# Minibinder design against a DUF2262 domain-containing protein

The target was a DUF2262 domain-containing protein from Clostridioides mangenotii.

Target sequence: MKELNIKNYIAEMPDGDDIEIMDFDLDPISNKVVLYIVDFIKPIGQLSTSEIDKVTNSINKRLNWIKSNYEIIENGVTEGEIADLVDDWVSSAKPSEGEENTYIIEDDQKVTVPVSKDSFKKSLGLDSIAIYMDEKFEVDIADLYITCSPDYFEGHAINISISKAKEIKYRGLIG

Starting binder: RFDPEYRYRVNGKRYRARVHLTPDGDNILVRIEVSDRDTVYEKEYTIPKGEAREMEKKIKALVEEFVAEVIAR

Here is the predicted structure of the unmutated complex.
Amino acid sequence: MKELNIKNYIAEMPDGDDIEIMDFDLDPISNKVVLYIVDFIKPIGQLSTSEIDKVTNSINKRLNWIKSNYEIIENGVTEGEIADLVDDWVSSAKPSEGEENTYIIEDDQKVTVPVSKDSFKKSLGLDSIAIYMDEKFEVDIADLYITCSPDYFEGHAINISISKAKEIKYRGLIG
Amino acid sequence: RFDPEYRYRVNGKRYRARVHLTPDGDNILVRIEVSDRDTVYEKEYTIPKGEAREMEKKIKALVEEFVAEVIAR
């Protein structure tokens, strides 16, 4: 995994409150995650060297935790309440004429219900992570946004929140 | 790229809204979080499950309603 150093991103936008990193490599989960780092208590250009090091270390620890626990997180999605919405959401799309239980969803993709749990699991992709900083320059909440391909939820993402205590909360669809 | 937020600017003040949808039997529980820079306000609504476009219309209307309530505070 490529280790993050926030110092490089501060130099580009010293007056900003947030950092956005496109195409972040969170190997082996994804090599194109959008990483948001938000809720800095002061402009990021005003962070001291000690504060930058503390933030960087805290984020890398949380990202490593997410990597190590991603299978558990993903299984909670497929075994949880959100999995019950897949067929409902797909079947509320436009029916495909002449094809039983088949619907045309986003990007003209055809999906036949019921969608199996295996298909749903295979559809999942980590789109982005929002890291929320606290006033002590430590990571508080990390929010994961997981999308589907095929896009069963028509632009909505699945949100998982991971607390500072590492409690995993499945927050349903967001968007 | 997914964007989880609705954004509003009223009289120079920025508000953000986030919407969570979870199943609730024959209904969808809609939790709306509206924040300014200092405070997060939350409200929950229930809508019936139905056609996706109709649910999206109802959700958008609820977001606008709650944002207006927060702004008026």

All structures and binding outcomes here were computational predictions, and none was measured in an experiment.

## F2E

In the starting design, which served as the first reference, binder loop residue F2 lay against target Y145, A157, I174 and G175 and made a backbone hydrogen bond to D127. The F2E swap was predicted to compromise affinity severely and was dropped. The variant could not be placed reliably on the target, possibly because a carboxylate was ill suited to a largely nonpolar patch beside an aspartate.

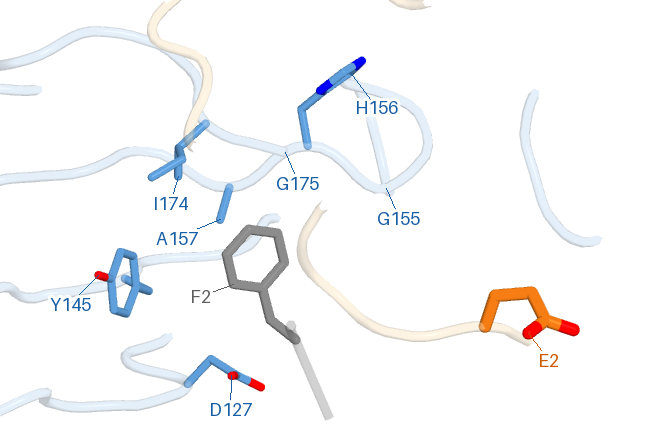
F2E overlaid on the reference pose, with the old side chain gray, the new one orange and target residues, including D127, Y145 and I174, blue. Only one of the repeated predictions is pictured each time, with dashes for its possible hydrogen bonds; a bond that most other predictions lack is treated as absent in the text.

## H20L

H20, on the binder's second strand, hydrogen-bonded to target N159 and touched R171 and I174. When H20L was introduced, predicted binding improved, and the variant became the reference. Leucine rested against target R171 and G172, while binder I28 reached target L85 and binder R18 and E33 lost salt bridges. A nonpolar side chain may have fitted this stretch of target strand better.

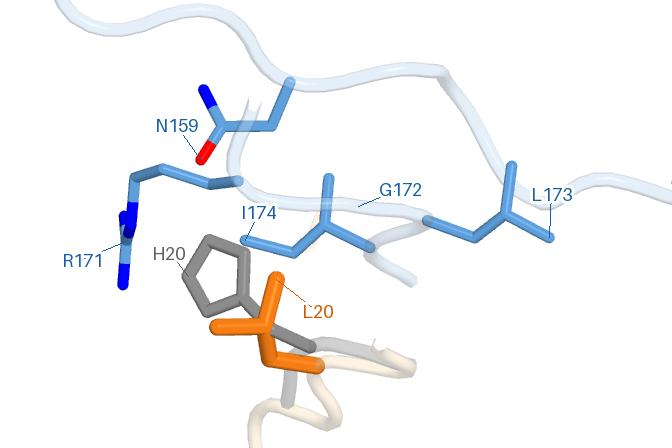
H20L beside target N159, R171, G172 and I174.

## V19T/K49R

Binder V19, on the second strand, paired backbone to backbone with target G175, and binder loop residue K49 touched target L85. The V19T/K49R variant was predicted to bind better, and both swaps were kept. T19 added a hydrogen bond to the target G175 backbone. R49 still touched target L85, bonded to the D84 backbone and formed a salt bridge with D88. Arginine plausibly suited this acidic helix, although neither swap was tested alone.

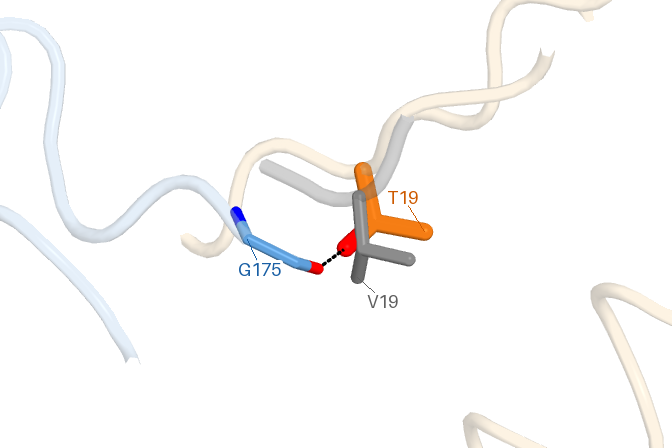
V19T beside target G175.

## F2P/R18A

Binder F2 now contacted target T147, H156, A157, I174 and G175, while R18, on the binder's second strand, only grazed target Y145 and I174. The F2P/R18A variant lost predicted affinity and was set aside. The binder shifted, with P2 against target D127, T147 and A157, and A18 against target I174. Removing the aromatic ring with nothing to replace it may have been the cost, but the two swaps were confounded.

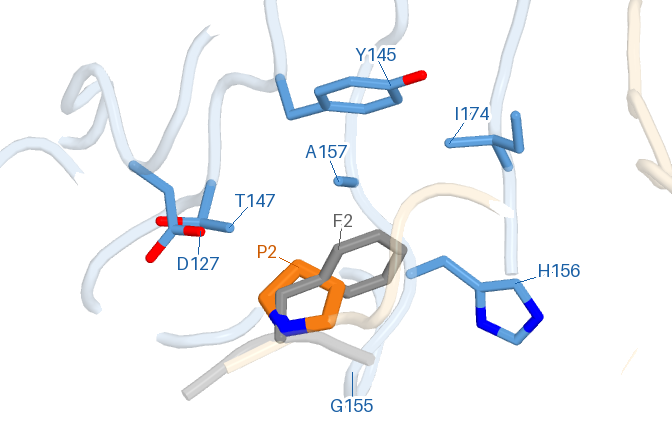
F2P among target D127, Y145, T147 and A157.

## P4W/T46R/K57A

Binder loop residue P4 only brushed target G175; binder T46, on the fourth strand, and K57, on the helix, had no lasting contacts. The P4W/T46R/K57A swaps boosted predicted affinity and were carried forward. In a shifted pose, W4 hydrogen-bonded to target S128 and covered Y145, T147, A157, I174 and G175, while binder F2 moved onto target Y36. R46 and A57 stayed off the interface, making the broad indole ring the likeliest, though unproven, contributor.

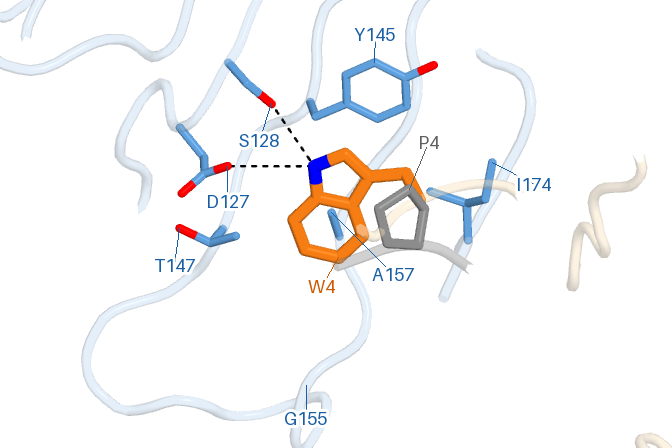
P4W among target S128, Y145, T147, A157 and I174.

## L21R/R37I

Binder L21, on the second strand, touched target W89 and paired with the L173 backbone; binder loop residue R37 bonded to the target D39 backbone. With L21R/R37I, modelled binding improved, giving a new reference. R21 kept leucine's contacts, lay along target H156 and L173, and added hydrogen bonds to the L173 and G175 backbones. I37 made no persistent contact. Arginine's long nonpolar stem and hydrogen-bonding tip offered a plausible explanation for the pair's gain.

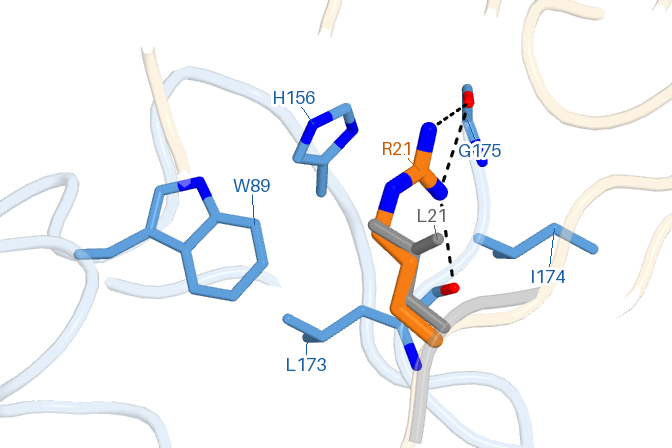
L21R among target W89, H156, L173 and G175.

## E56L

E56, on the binder helix, lay against target H156 and hydrogen-bonded to it. The E56L variant was predicted to bind far worse and was rejected. Leucine scarcely reached the histidine. Binder R21 bonded to it instead but lost its packing against target L173, and binder I28 left target W89. Glutamate probably supplied an acceptor for the histidine and helped organize the neighbouring side chains.

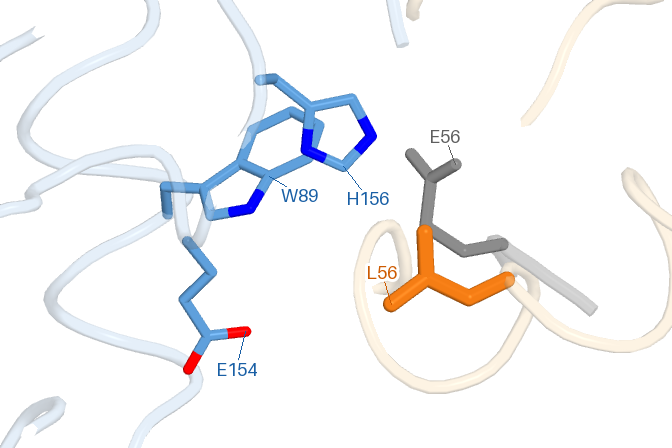
E56L near target W89, E154 and H156.

## R18A/R21L

Binder R18 bonded to target Y132, formed a salt bridge with D143 and touched I174, close to the like charge of R171. Binder R21 spanned target W89, H156, L173 and G175. The R18A/R21L variant lost computed affinity, so the reference stood. A18 retained only target I174, and L21 only target W89 and the L173 backbone pairing. Binder E56 also lost its bond to target H156. On this evidence alone, either arginine could have accounted for the decline.

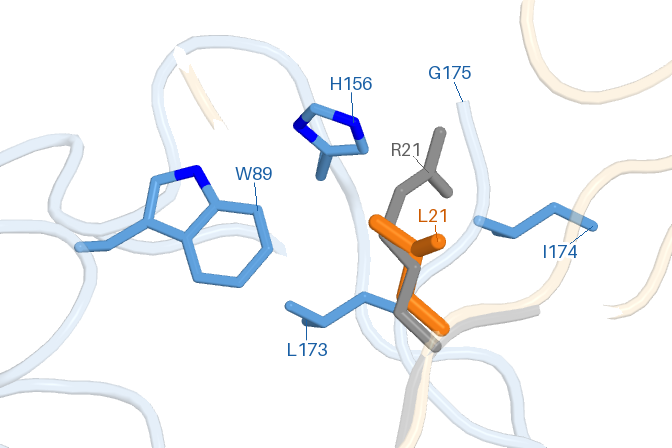
R21L among target W89, H156, L173 and G175.

## R18N/R21M/R53E

Binder R18 and R21 held the contacts just described. R53, on the binder helix, bonded to the target W89 backbone, touched S92 and A93, and formed a salt bridge with E154. The R18N/R21M/R53E swaps sharply compromised predicted affinity and were discarded. The pose moved and E53 made no stable contact. N18 touched only target I174, while M21 kept target W89, H156 and the backbone pairing but lacked arginine's extra hydrogen bonds. Charge reversal near target E154 probably compounded these losses, though the effects were not separated.

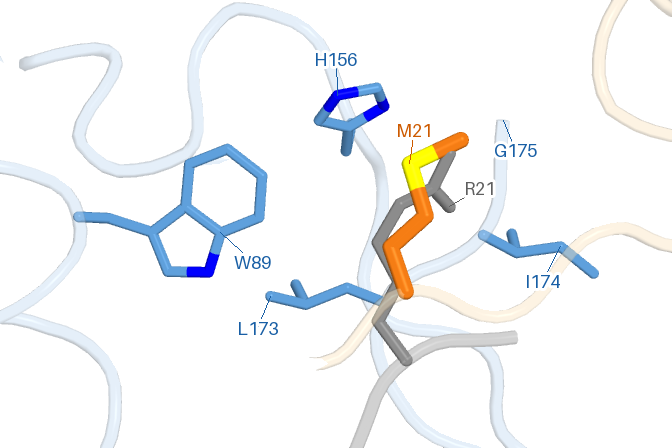
R21M among target W89, H156, L173 and G175.

## R18A

This swap removed only binder R18, which engaged target Y132, D143 and I174. When R18A was introduced, predicted binding was essentially unchanged, and the reference was retained. Alanine touched only target I174, so the hydrogen bond and salt bridge seemed to be worth little, perhaps offset by repulsion from target R171. This pointed to R21L as the costly half of R18A/R21L.

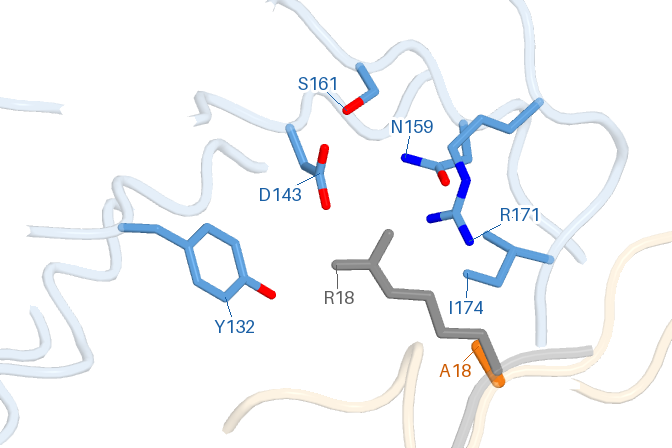
R18A near target Y132, D143, R171 and I174.

## L20E/E56D

Binder L20 rested on target R171 and I174, and binder E56 bonded to target H156. The L20E/E56D variant bound far worse in the prediction and was not kept. E20 formed a salt bridge with target R171 but lost I174. D56 still bonded to target H156 but no longer packed against it, and sat near the negative charge of E154. Lost packing and repulsion together may have outweighed the new ion pair.

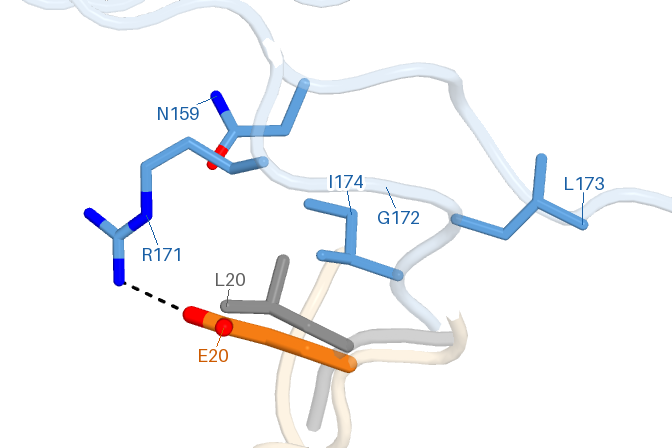
L20E beside target N159, R171 and I174.

## T19N/L20F

Binder T19 by now only skimmed target L173, I174 and G175, while binder L20 touched target R171 and I174. The T19N/L20F variant roughly kept its predicted affinity and did not replace the reference. N19 remained marginal, and F20 held leucine's contacts while adding target N159. Position 20 appeared to accommodate a larger hydrophobic side chain, without evident benefit in this pairing.

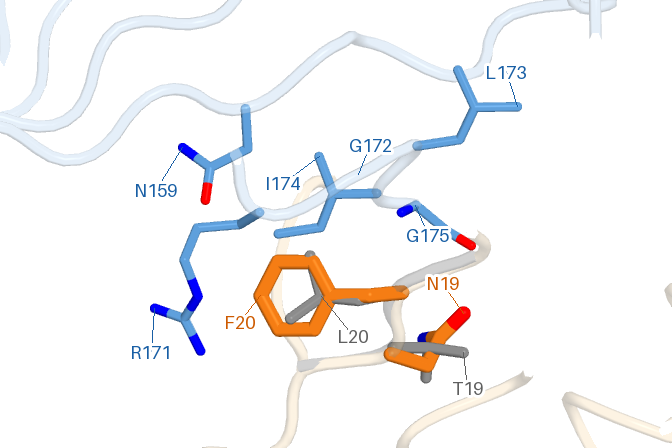
T19N/L20F beside target N159, R171, I174 and G175.

## R1T/E56D

The binder's N-terminal R1 made a backbone hydrogen bond to target Y36, and binder E56 engaged target H156. The R1T/E56D swaps compromised modelled affinity and were dropped. T1 had no consistent contact, and D56 lost target H156 while lying near E154. Binder R21 and I28 also lost packing. Aspartate's shorter reach was the likelier cause, consistent with the other swaps at position 56, although it was not isolated.

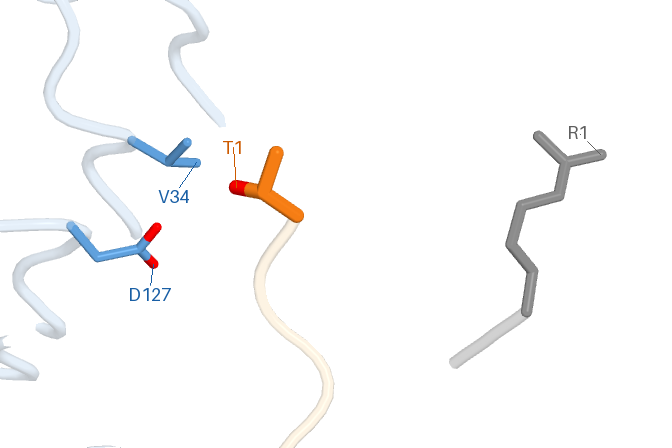
R1T near target V34 and D127, with the reference binder overlaid on the new pose.

## R7L/R21H

R7, on the binder's first strand, made only glancing contact with target V38, whereas binder R21 engaged target W89, H156, L173 and G175. With R7L/R21H, predicted binding was greatly weakened, and the reference stood. No dependable pose emerged, so contacts could not explain the result. Histidine may have lacked arginine's reach, but an effect of R7L could not be excluded.

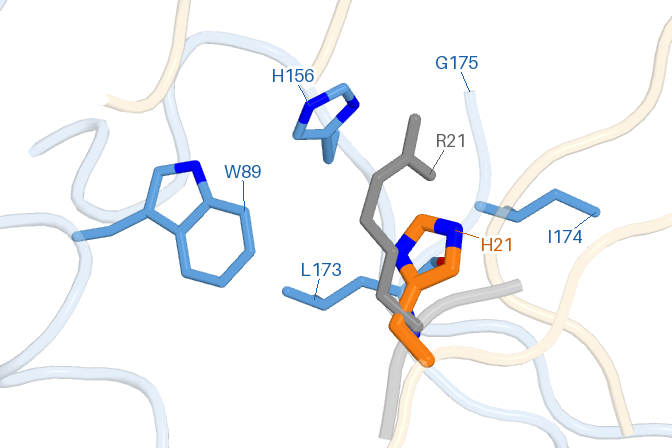
R21H overlaid on the reference pose, near target W89, H156, L173 and G175.

## F2P/E5V

Binder F2 lay against target Y36, A130 and Y145, and E5, on the binder's first strand, bonded to target Y132. The F2P/E5V variant was predicted to bind better and became the reference. P2 kept target Y36, and V5 met target Y145. Binder W4 lost its bond to target S128 but gained one to the G155 backbone, plus contacts with D127 and G175. Unlike in F2P/R18A, tryptophan now covered phenylalanine's original patch, which may have made that ring dispensable; valine may also have helped.

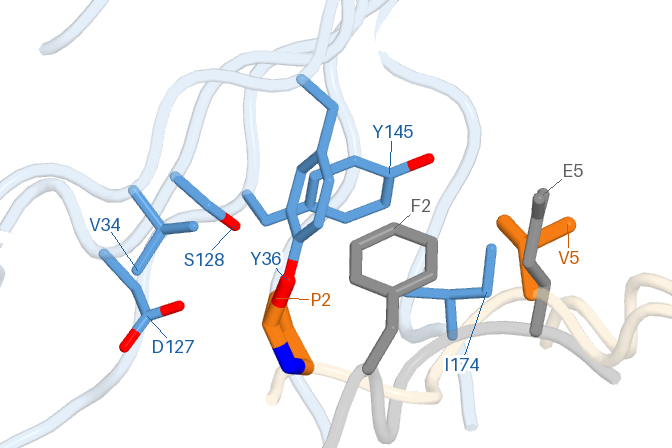
F2P/E5V near target Y36, D127 and Y145, with the reference binder overlaid on the new pose.

## R1G/V10A

Binder R1 held target Y36 only through a backbone hydrogen bond, and V10, on the binder's first strand, had no regular target contact. The R1G/V10A variant gained predicted affinity and was adopted. G1 hardly met target Y36 and A10 stayed off the interface, while binder P2 reached target A130 and binder R31 bonded to the target R171 backbone despite their like charges. These small changes did not clearly explain the gain.

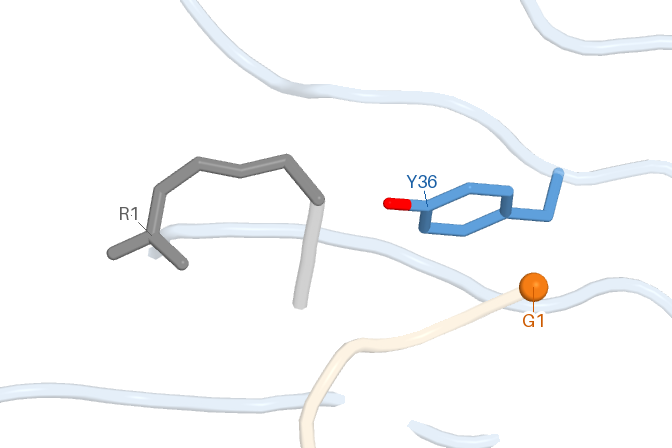
R1G beside target Y36, with the reference binder overlaid on the new pose.

## R1G/F2P/P4W/E5V/V10A/V19T/H20L/L21R/R37I/T46R/K49R/K57A

The best design combined all the retained swaps. It had a confidently modelled interface and was predicted to bind far better than the start.

Final binder: GPDWVYRYRANGKRYRARTLRTPDGDNILVRIEVSDIDTVYEKEYRIPRGEAREMEAKIKALVEEFVAEVIAR

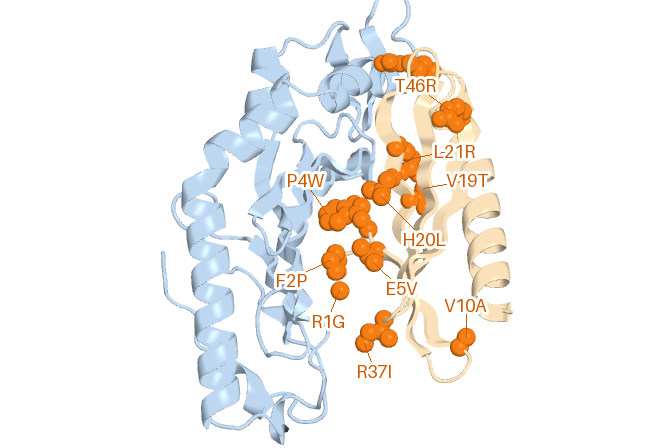
The final complex, with the target pale blue, the binder pale orange and side chains changed from the start as orange spheres.

The predictions favored a binder strand paired through positions 19 and 21 with the backbone of target G175 and L173. Along it, they preferred a hydrophobic residue at 20, against target R171 and I174, and arginine at 21, reaching target W89, H156 and G175. Glutamate at binder position 56, facing target H156, had direct support from a single swap.

They also favored an aromatic ring over target Y145, A157 and I174, best supplied by binder W4, alongside which the smaller nonpolar P2 and V5 fared well. Binder arginines at 49 and 53 complemented target D88 and E154. Evidence for these positions came mostly from combined swaps. Binder R18 was dispensable despite its salt bridge.

The predictions argued against glutamate at binder position 2 and leucine at 56. Less directly, they disfavored glutamate at 20 or 53, aspartate at 56, and leucine, methionine or histidine in place of arginine at 21.